Changes to a minibinder designed against ribosomal protein bS16

The target was small ribosomal subunit protein bS16 from Parafilimonas.

Target sequence: MAVKIRLQRHGSKKRPFYFIVIADARAPRDGKFIQKIGTYNPLTVPATIQLDRQKALEWLHKGAEPTDTVRRILSFKGVLYLKHLLRGVKLGLFDEAAAMQKFQKWHEEHEVHVKRRSDEHKRARIAARPQPAARKAQAPDSTEA

Starting binder sequence: QKYLSQEELQELYELQEKLFEKFLALRFEAFLELFEAEEEEDDDGDHDDDTSELYALLLFFDKIDKMFDFVDELFAKLA

Folding the sequences together gives this model.
């Protein structure tokens, strides 16, 4: 039975939200799944991705095939790098503690870079906004005389 | 009976890791630019050339990821 790692759409019509799921390849895209391993919210910048890296690795090891979009998510969250590091442990090049130190260093640098881009994006949007006069207070003035 | 010495395995592994790091950094920037382009759909420029170039770049990195998976499997056989 072929197993896929794919996105399952949730959320409302114009505000998509995705589960990252393990599912039988024959199952409907938005139907029954075997396991949820994360979420993907494309509406934030950067997109918010929550992923159980260990579960993703376990399913990849069992032969689950990610879709192209999920593979991008796995790469972005470091699952493919962690797979590479754990291969090095299996080859005897370093132990698992060293592999996790390498991953932790990558993760910390990655998160700093993500935050920097998010902050730069927020500053650029604020700088491009019209003058504050376009931002009304939540309690408008009464016009009744 | 190994086909490669432990030193040769280490050298190949380090080469792959350096390539992995470089492509991860490039893909990270392309991935963030794609997300920023999607947020700017209010400009109604949803199919401009910049977005198409970003998508093509992401498809290229998908191929690179598959290449790294292949190299990882070769390491398992060479050890």

All structures and binding effects described here were predicted by computation, and none was measured.

The first candidate changed the binder from L to P at position 24, F to Y at 28, Y to F at 55 and D to N at 62. Its complex was predicted to be about as tight as that of the incumbent, the best design so far. In the binder's first helix, P24 lost contact with target W106, while Y28 left target F76 and V114 to reach W106 and hydrogen-bond with E109. In the second helix, F55 settled against target R72, and N62 traded a salt bridge to R72 for contact with R71. The binder shifted, gains apparently offset losses, and the starting design stayed.

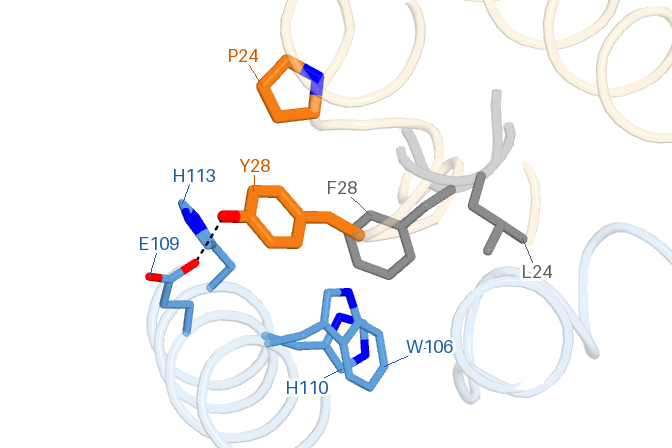
F to Y at position 28 and L to P at 24 beside target W106, E109, H110 and H113, with the old binder laid onto the new pose, old side chains gray, new ones orange and target residues blue. These views use one predicted model apiece and draw its polar contacts as dashes; the text goes by what most predictions agree on, which may be fewer bonds.

The variant with F to L at position 28 and E to F at 36 was predicted to bind about as well as the incumbent, which remained. Binder L28 still touched target F76, H110 and H113 but no longer reached V114. Binder F36 gave up a salt bridge to target R117 and lay against V45, R117 and H121, so nonpolar contact may have compensated for the charge pair.

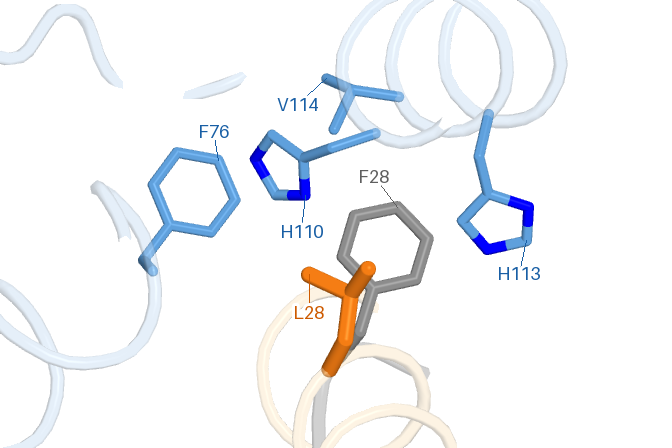
F to L at position 28, with target F76, H110, H113 and V114.

Relative to the incumbent, Y to R at position 13, E to F at 39 and K to Y at 66 weakened the predicted interaction. The candidate had no reliable placement and was dropped. Binder Y13 had hydrogen-bonded to target H84 and rested against G88, L93 and F94, whereas positions 39 and 66 had only grazed the target. Replacing a ring with a charge in that largely nonpolar patch was the likeliest cause.

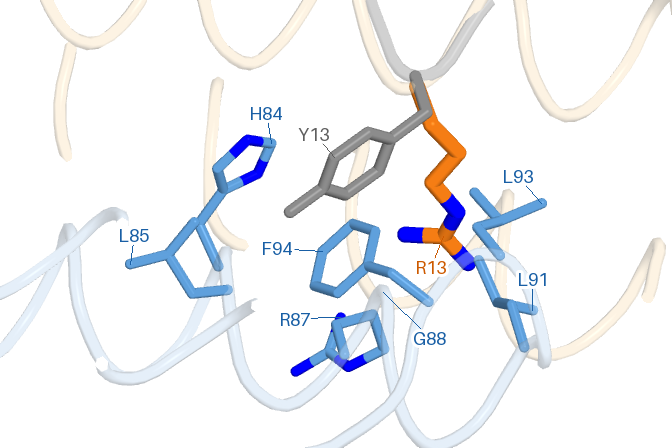
Y to R at position 13 near target H84, G88, L93 and F94, with the variant laid onto the earlier pose.

A candidate with E to L at position 21, E to R at 29, E to K at 33 and D to L at 62 was computed to be roughly equivalent to the incumbent and did not replace it. Binder L21 gained contact with target Y81, but R29 lost the salt bridge to target R117 and K33 put a like charge nearby. Binder L62 shed both an attraction to target R72 and a repulsion from target D68. These effects may have cancelled.

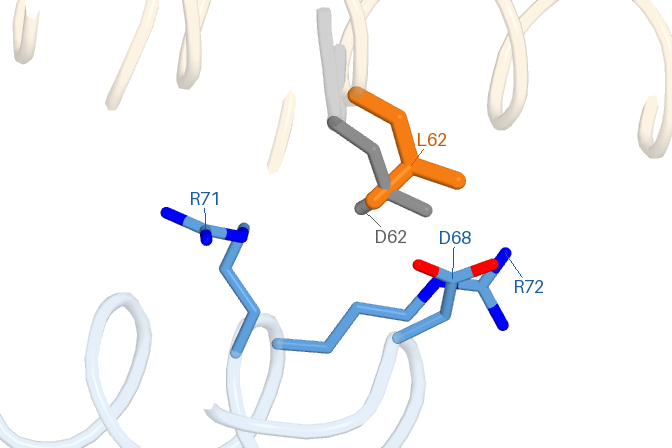
D to L at position 62, with target D68, R71 and R72.

Once Q to N at position 10, E to I at 17, F to K at 20 and D to L at 72 were made, the predicted interaction was undermined. No dependable complex emerged, and the incumbent stood. Binder Q10 had been peripheral, but E17 had paired with target Y81 and K102, F20 had covered L80, Y81 and H84, and D72 had bridged to R87. Losing charge pairs and an aromatic contact together could explain the result.

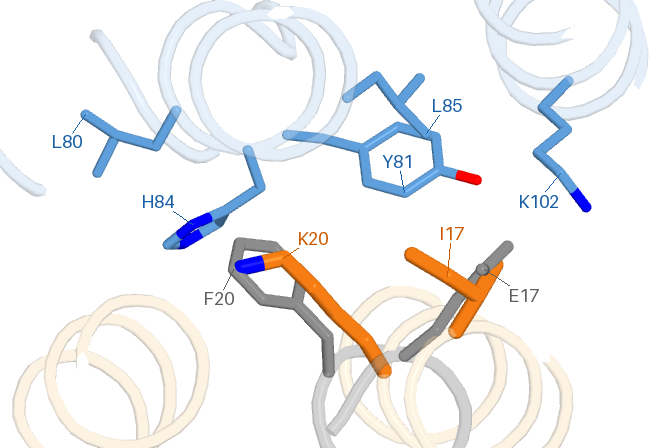
E to I at position 17 and F to K at 20, with target L80, Y81, H84 and K102.

The predicted effect of L to F at position 9, L to F at 24, L to V at 32 and F to D at 68 was strongly favorable. Binder F9 reached target L91, F24 extended from target W106 across E109, H110 and H113, and V32 added F76 to its contacts with P46 and R117. On the second helix, where F68 had found no steady partner, binder D68 hydrogen-bonded to target H84 and formed a salt bridge with R87. Broader ring contact and an acid facing a basic patch both plausibly helped, though neither was isolated. This candidate became the incumbent.

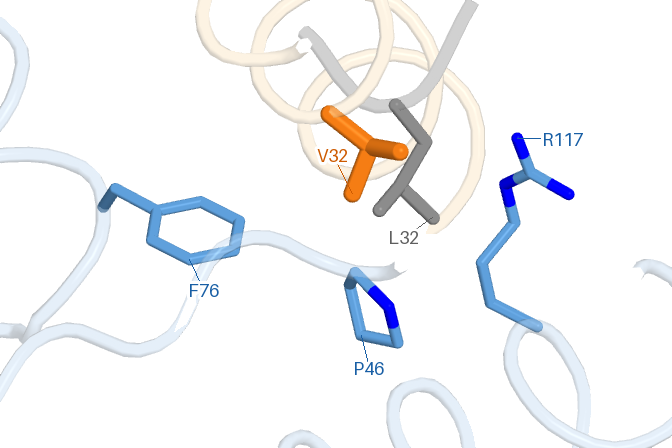
L to V at position 32, with target P46, F76 and R117.

With E to L at position 40 and D to E at 68, the complex was predicted to be tighter than the incumbent's, and both changes were kept. Binder E68 retained the bonds to target H84 and R87, and position 40 had no steady partner before or after. Elsewhere, binder Y13 gained contact with target R87 while E17 lost its bridge to K102. The contacts did not clearly explain the gain.

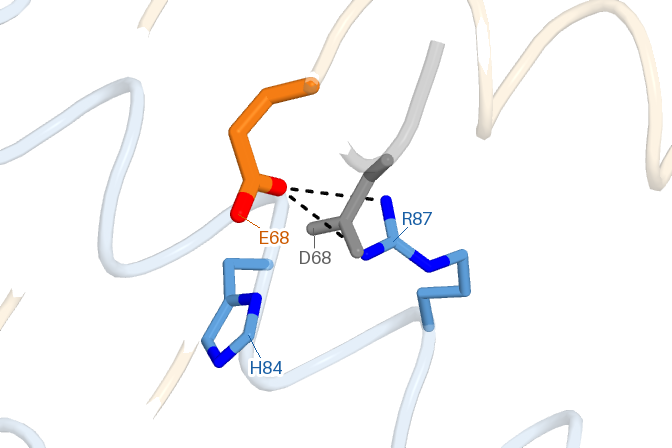
D to E at position 68, with target H84 and R87.

The variant with F to L at position 24, D to F at 65 and D to Q at 69 was predicted to bind far worse than the incumbent and was discarded. Binder L24 touched only target W106. Binder F65 spread over target L60, P66, R71 and L80 but lost the hydrogen bond to S75, and neutral Q69 forfeited salt bridges to R71 and K83. The added nonpolar contact apparently could not replace the lost ring and acids.

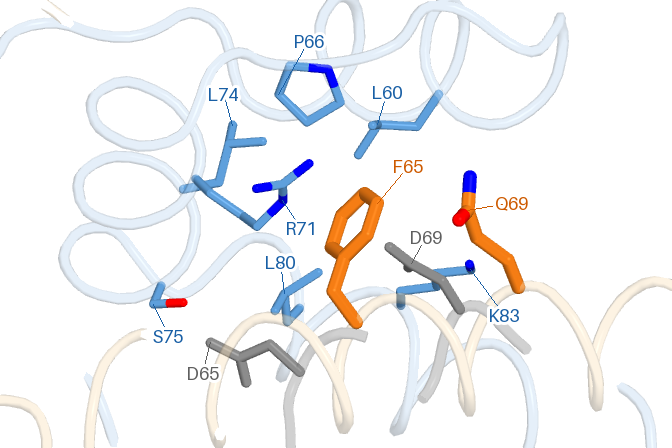
D to F at position 65 and D to Q at 69, with target L60, P66, R71, S75, L80 and K83.

Against the incumbent, F to L at position 20 and L to E at 40 made the predicted interaction much weaker. The candidate could not be placed with confidence and was set aside. Binder F20 had lain against target Y81 and H84, rings that a leucine would probably cover less well. Binder L40 had no steady contact, but an indirect effect there could not be excluded.

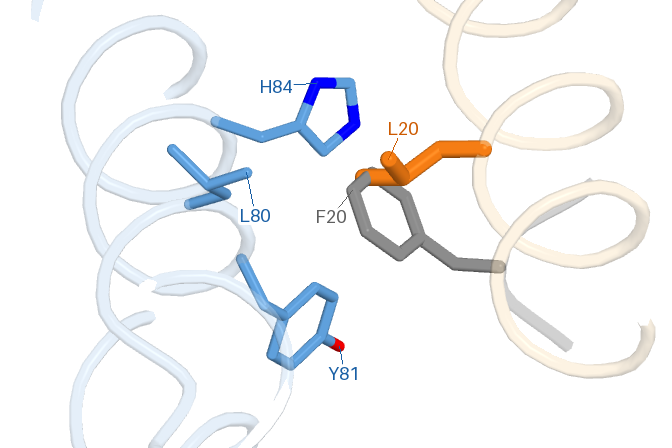
F to L at position 20, with target L80, Y81 and H84.

A candidate with A to L at position 25, F to L at 28 and D to N at 65 was computed to be far weaker than the incumbent, which stayed. Its placement was uncertain. Binder A25 had just brushed target H113, F28 had sat among F76, H110, H113 and V114, and D65 had hydrogen-bonded to S75. Since L28 had been tolerated earlier, crowding at 25 or the lost charge at 65 may have contributed.

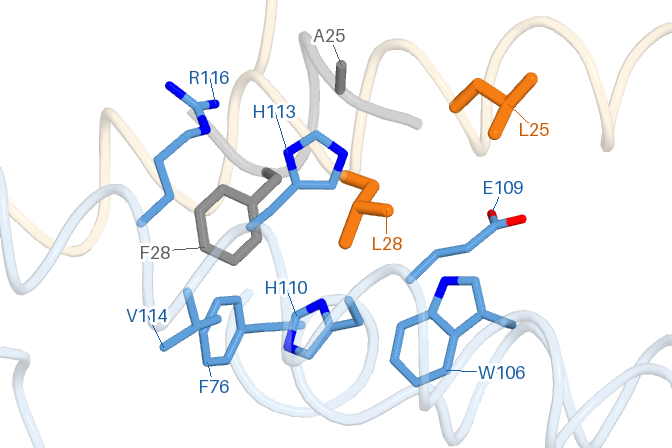
F to L at position 28 and A to L at 25, with target F76, H110, H113 and V114.

After F to L at position 20 and F to M at 24, the predicted interaction was severely undermined, and neither change was kept. Binder L20 still touched target Y81 and H84, but M24 lay against Y81 and W106, away from E109, H110 and H113. The binder shifted, and its Y13 lost contact with target R87 and L91. Both candidates containing L20 had fared badly, suggesting that a ring there helped seat the helix.

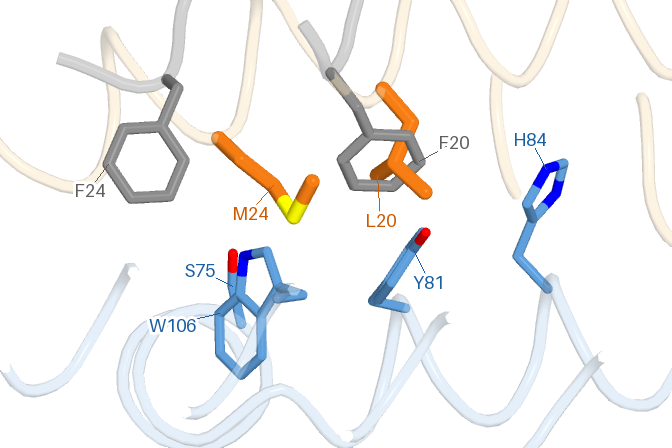
F to M at position 24 and F to L at 20 near target Y81, H84 and W106, with the old binder laid onto the new pose.

The computed effect of L to R at position 34, L to Q at 40, E to Y at 41 and D to Y at 44 was strongly unfavorable. No credible complex was obtained, and the incumbent remained. These binder positions, late in the first helix and in the following loop, had at most grazed target R72, R9 and Y18. Their contacts did not account for the loss.

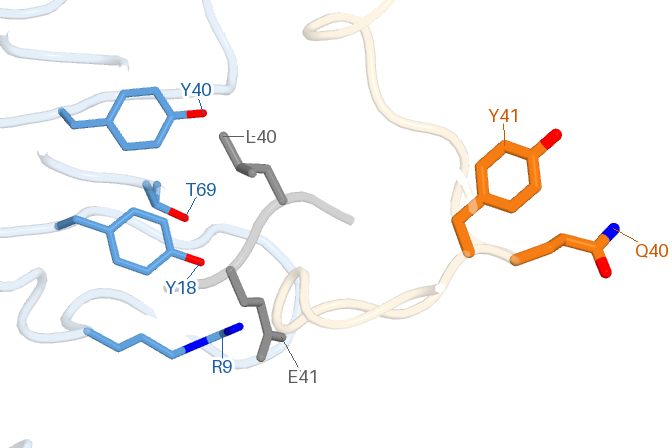
E to Y at position 41 and L to Q at 40 near target R9, Y18 and Y40, with the variant laid onto the earlier pose.

The complex with E to I at position 36 and K to S at 66 was predicted to be far looser than the incumbent's. The candidate lacked a trustworthy placement and was dropped. Binder E36 had formed a salt bridge with target R117, and K66 another with target D68, despite lying near the like-charged R71. Because F36 had been tolerated earlier, losing the acid at 36 was probably not the whole explanation.

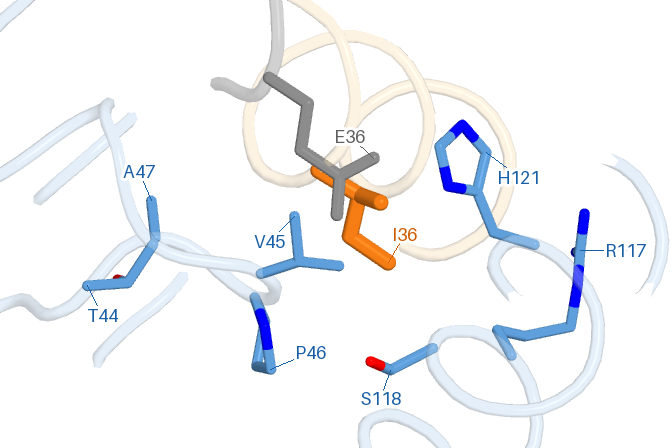
E to I at position 36, with target V45, P46, R117 and H121.

The variant with R to T at position 27, E to W at 29, D to N at 42 and D to Q at 72 was predicted to bind much worse than the incumbent. It found no convincing position and was not kept. Binder D42 had no steady partner, but R27 had hydrogen-bonded to target S75, E29 had paired with R116, and D72 with K83 and R87. Removing acids from opposite this basic surface was a plausible cause.

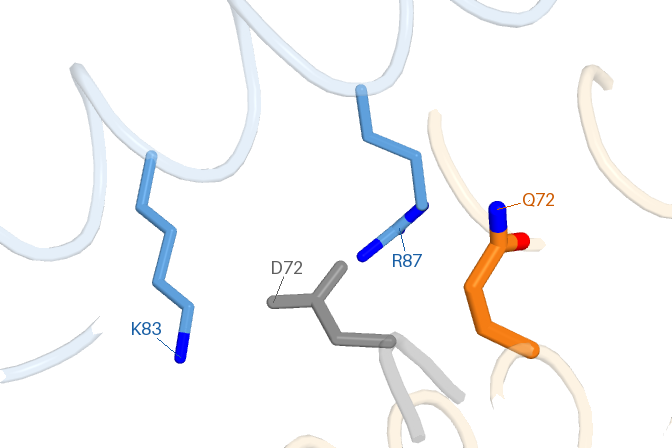
D to Q at position 72 near target K83 and R87, with the variant laid onto the earlier pose.

Compared with the incumbent, E to L at position 17, E to I at 36, D to Q at 43 and D to S at 62 greatly weakened the predicted interaction. The complex was poorly defined, and the incumbent stood. Binder E17 had hydrogen-bonded to target H84, E36 and D62 had bridged to R117 and R72, and D43 had no steady contact. Earlier candidates had tolerated neutral residues at 36 or 62, so the cost may have been cumulative or have centered on position 17.

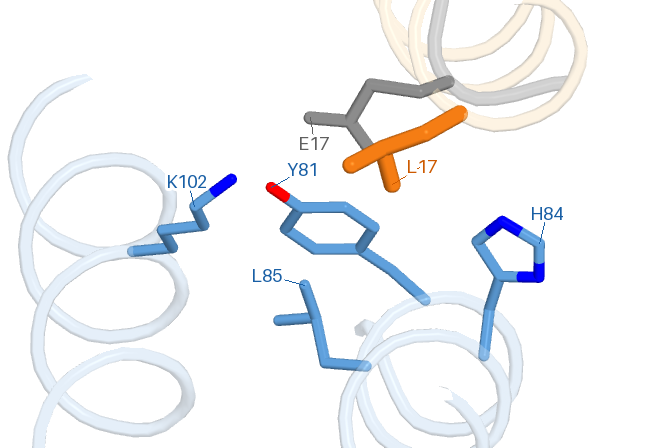
E to L at position 17, with target Y81, H84 and K102.

A candidate with F to D at position 24, D to N at 42, D to Y at 44 and E to K at 68 was computed to be much weaker than the incumbent and was discarded. Binder D24 hydrogen-bonded to target W106 but lost the ring's broad contact. Binder K68 left target H84 and R87, as expected for a positive charge facing arginine. The loop positions made no steady contact before or after, which pointed to 24 and 68.

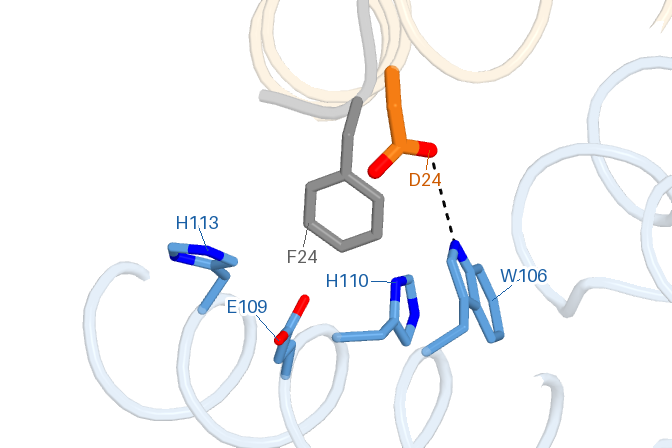
F to D at position 24, with target W106, E109, H110 and H113.

Once F to L at position 28, E to Y at 29 and F to W at 31 were introduced, the predicted interaction was badly undermined. No reliable arrangement resulted, and the incumbent was retained. Binder F28 and F31 had both touched target F76, with F31 also meeting R72 and S75, while E29 had paired with R116. Changes at 28 and 29 had each been tolerated before, so an oversized tryptophan at 31 was a reasonable suspect.

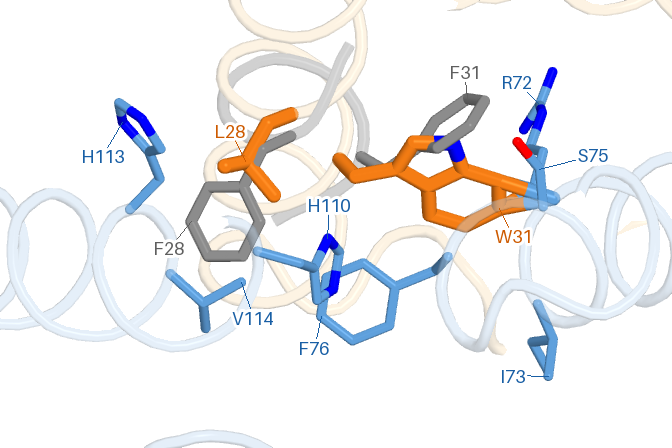
F to L at position 28 and F to W at 31, with target R72, S75, F76 and H110.

The predicted effect of E to R at position 39, L to I at 58 and D to E at 69 was favorable, and this candidate became the incumbent. Where E39 had no steady partner, binder R39 lay against target loop residues P42 and L43, presumably using its long side chain rather than its charge. Binder I58 made firmer contact with target R72, and E69 kept the bridge to R71 but not to K83. The added packing may have supplied the gain.

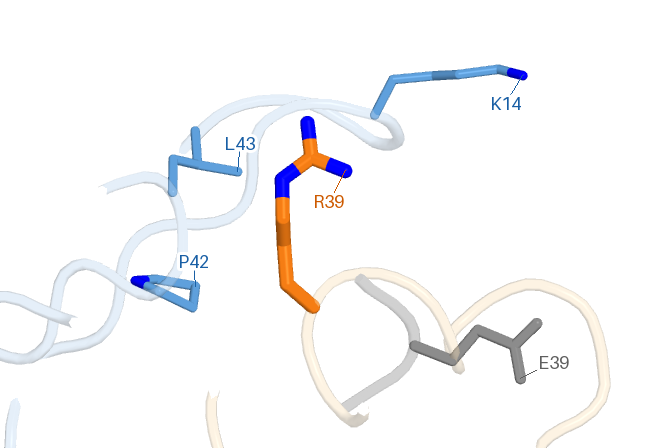
E to R at position 39 near target K14, P42 and L43, with the old binder laid onto the new pose.

With F to M at position 24 and E to D at 68, the complex was predicted to be about as tight as the incumbent's, which was kept. Binder M24 covered target W106, E109 and H110, missing only H113, and binder D68 preserved the bonds to H84 and R87, although some salt bridges elsewhere were lost. Methionine's tolerance here further implicated L20 in the earlier loss with M24.

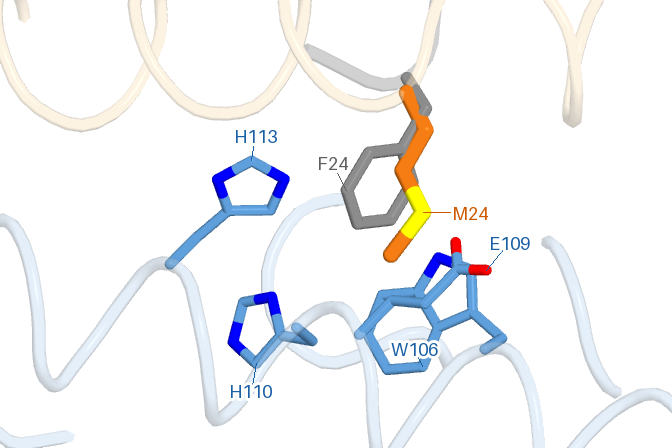
F to M at position 24, with target W106, E109, H110 and H113.

The best design overall was therefore the incumbent, predicted to bind far better than the start. It carried F9, F24, V32, R39, L40, I58, E68 and E69.

Final binder sequence: QKYLSQEEFQELYELQEKLFEKFFALRFEAFVELFEAERLEDDDGDHDDDTSELYALILFFDKIDKMEEFVDELFAKLA

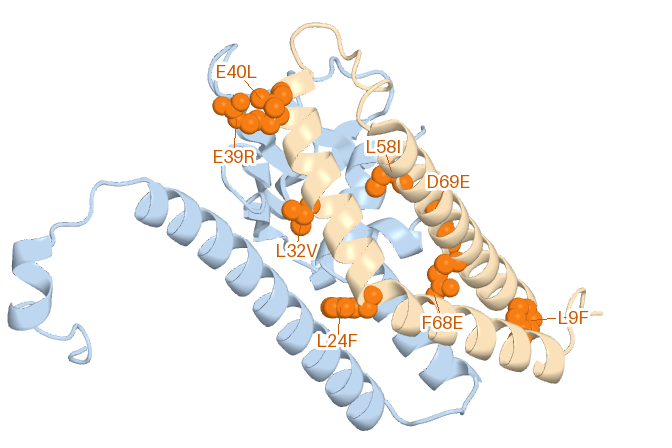
The whole final complex, with the target pale blue, the binder pale orange and side chains that differ from the start as orange spheres.

The predictions favored a largely aromatic face on the binder's first helix. Binder Y13 combined hydrogen bonding to target H84 with packing on L91, L93 and F94, and F20 covered Y81 and H84. Position 24 suited a large nonpolar residue, F or M, spanning target W106 to H110. Binder F28, F31, V32 and F35 gathered around target F76, and R39 extended the contact to P42 and L43.

On the second helix, the predictions favored acids facing the target's basic residues: D or E at binder position 68 for H84 and R87, E at 69 for R71, and D at 72 for K83 and R87, with D65 hydrogen-bonding to S75. They argued against replacing Y13 or F20, placing a charge at 24 or a positive residue at 68, introducing I at 36, and stripping several acids at once. Keeping L40 also appeared prudent despite its lack of contacts. Because every candidate combined changes, these preferences for individual positions remained inferences.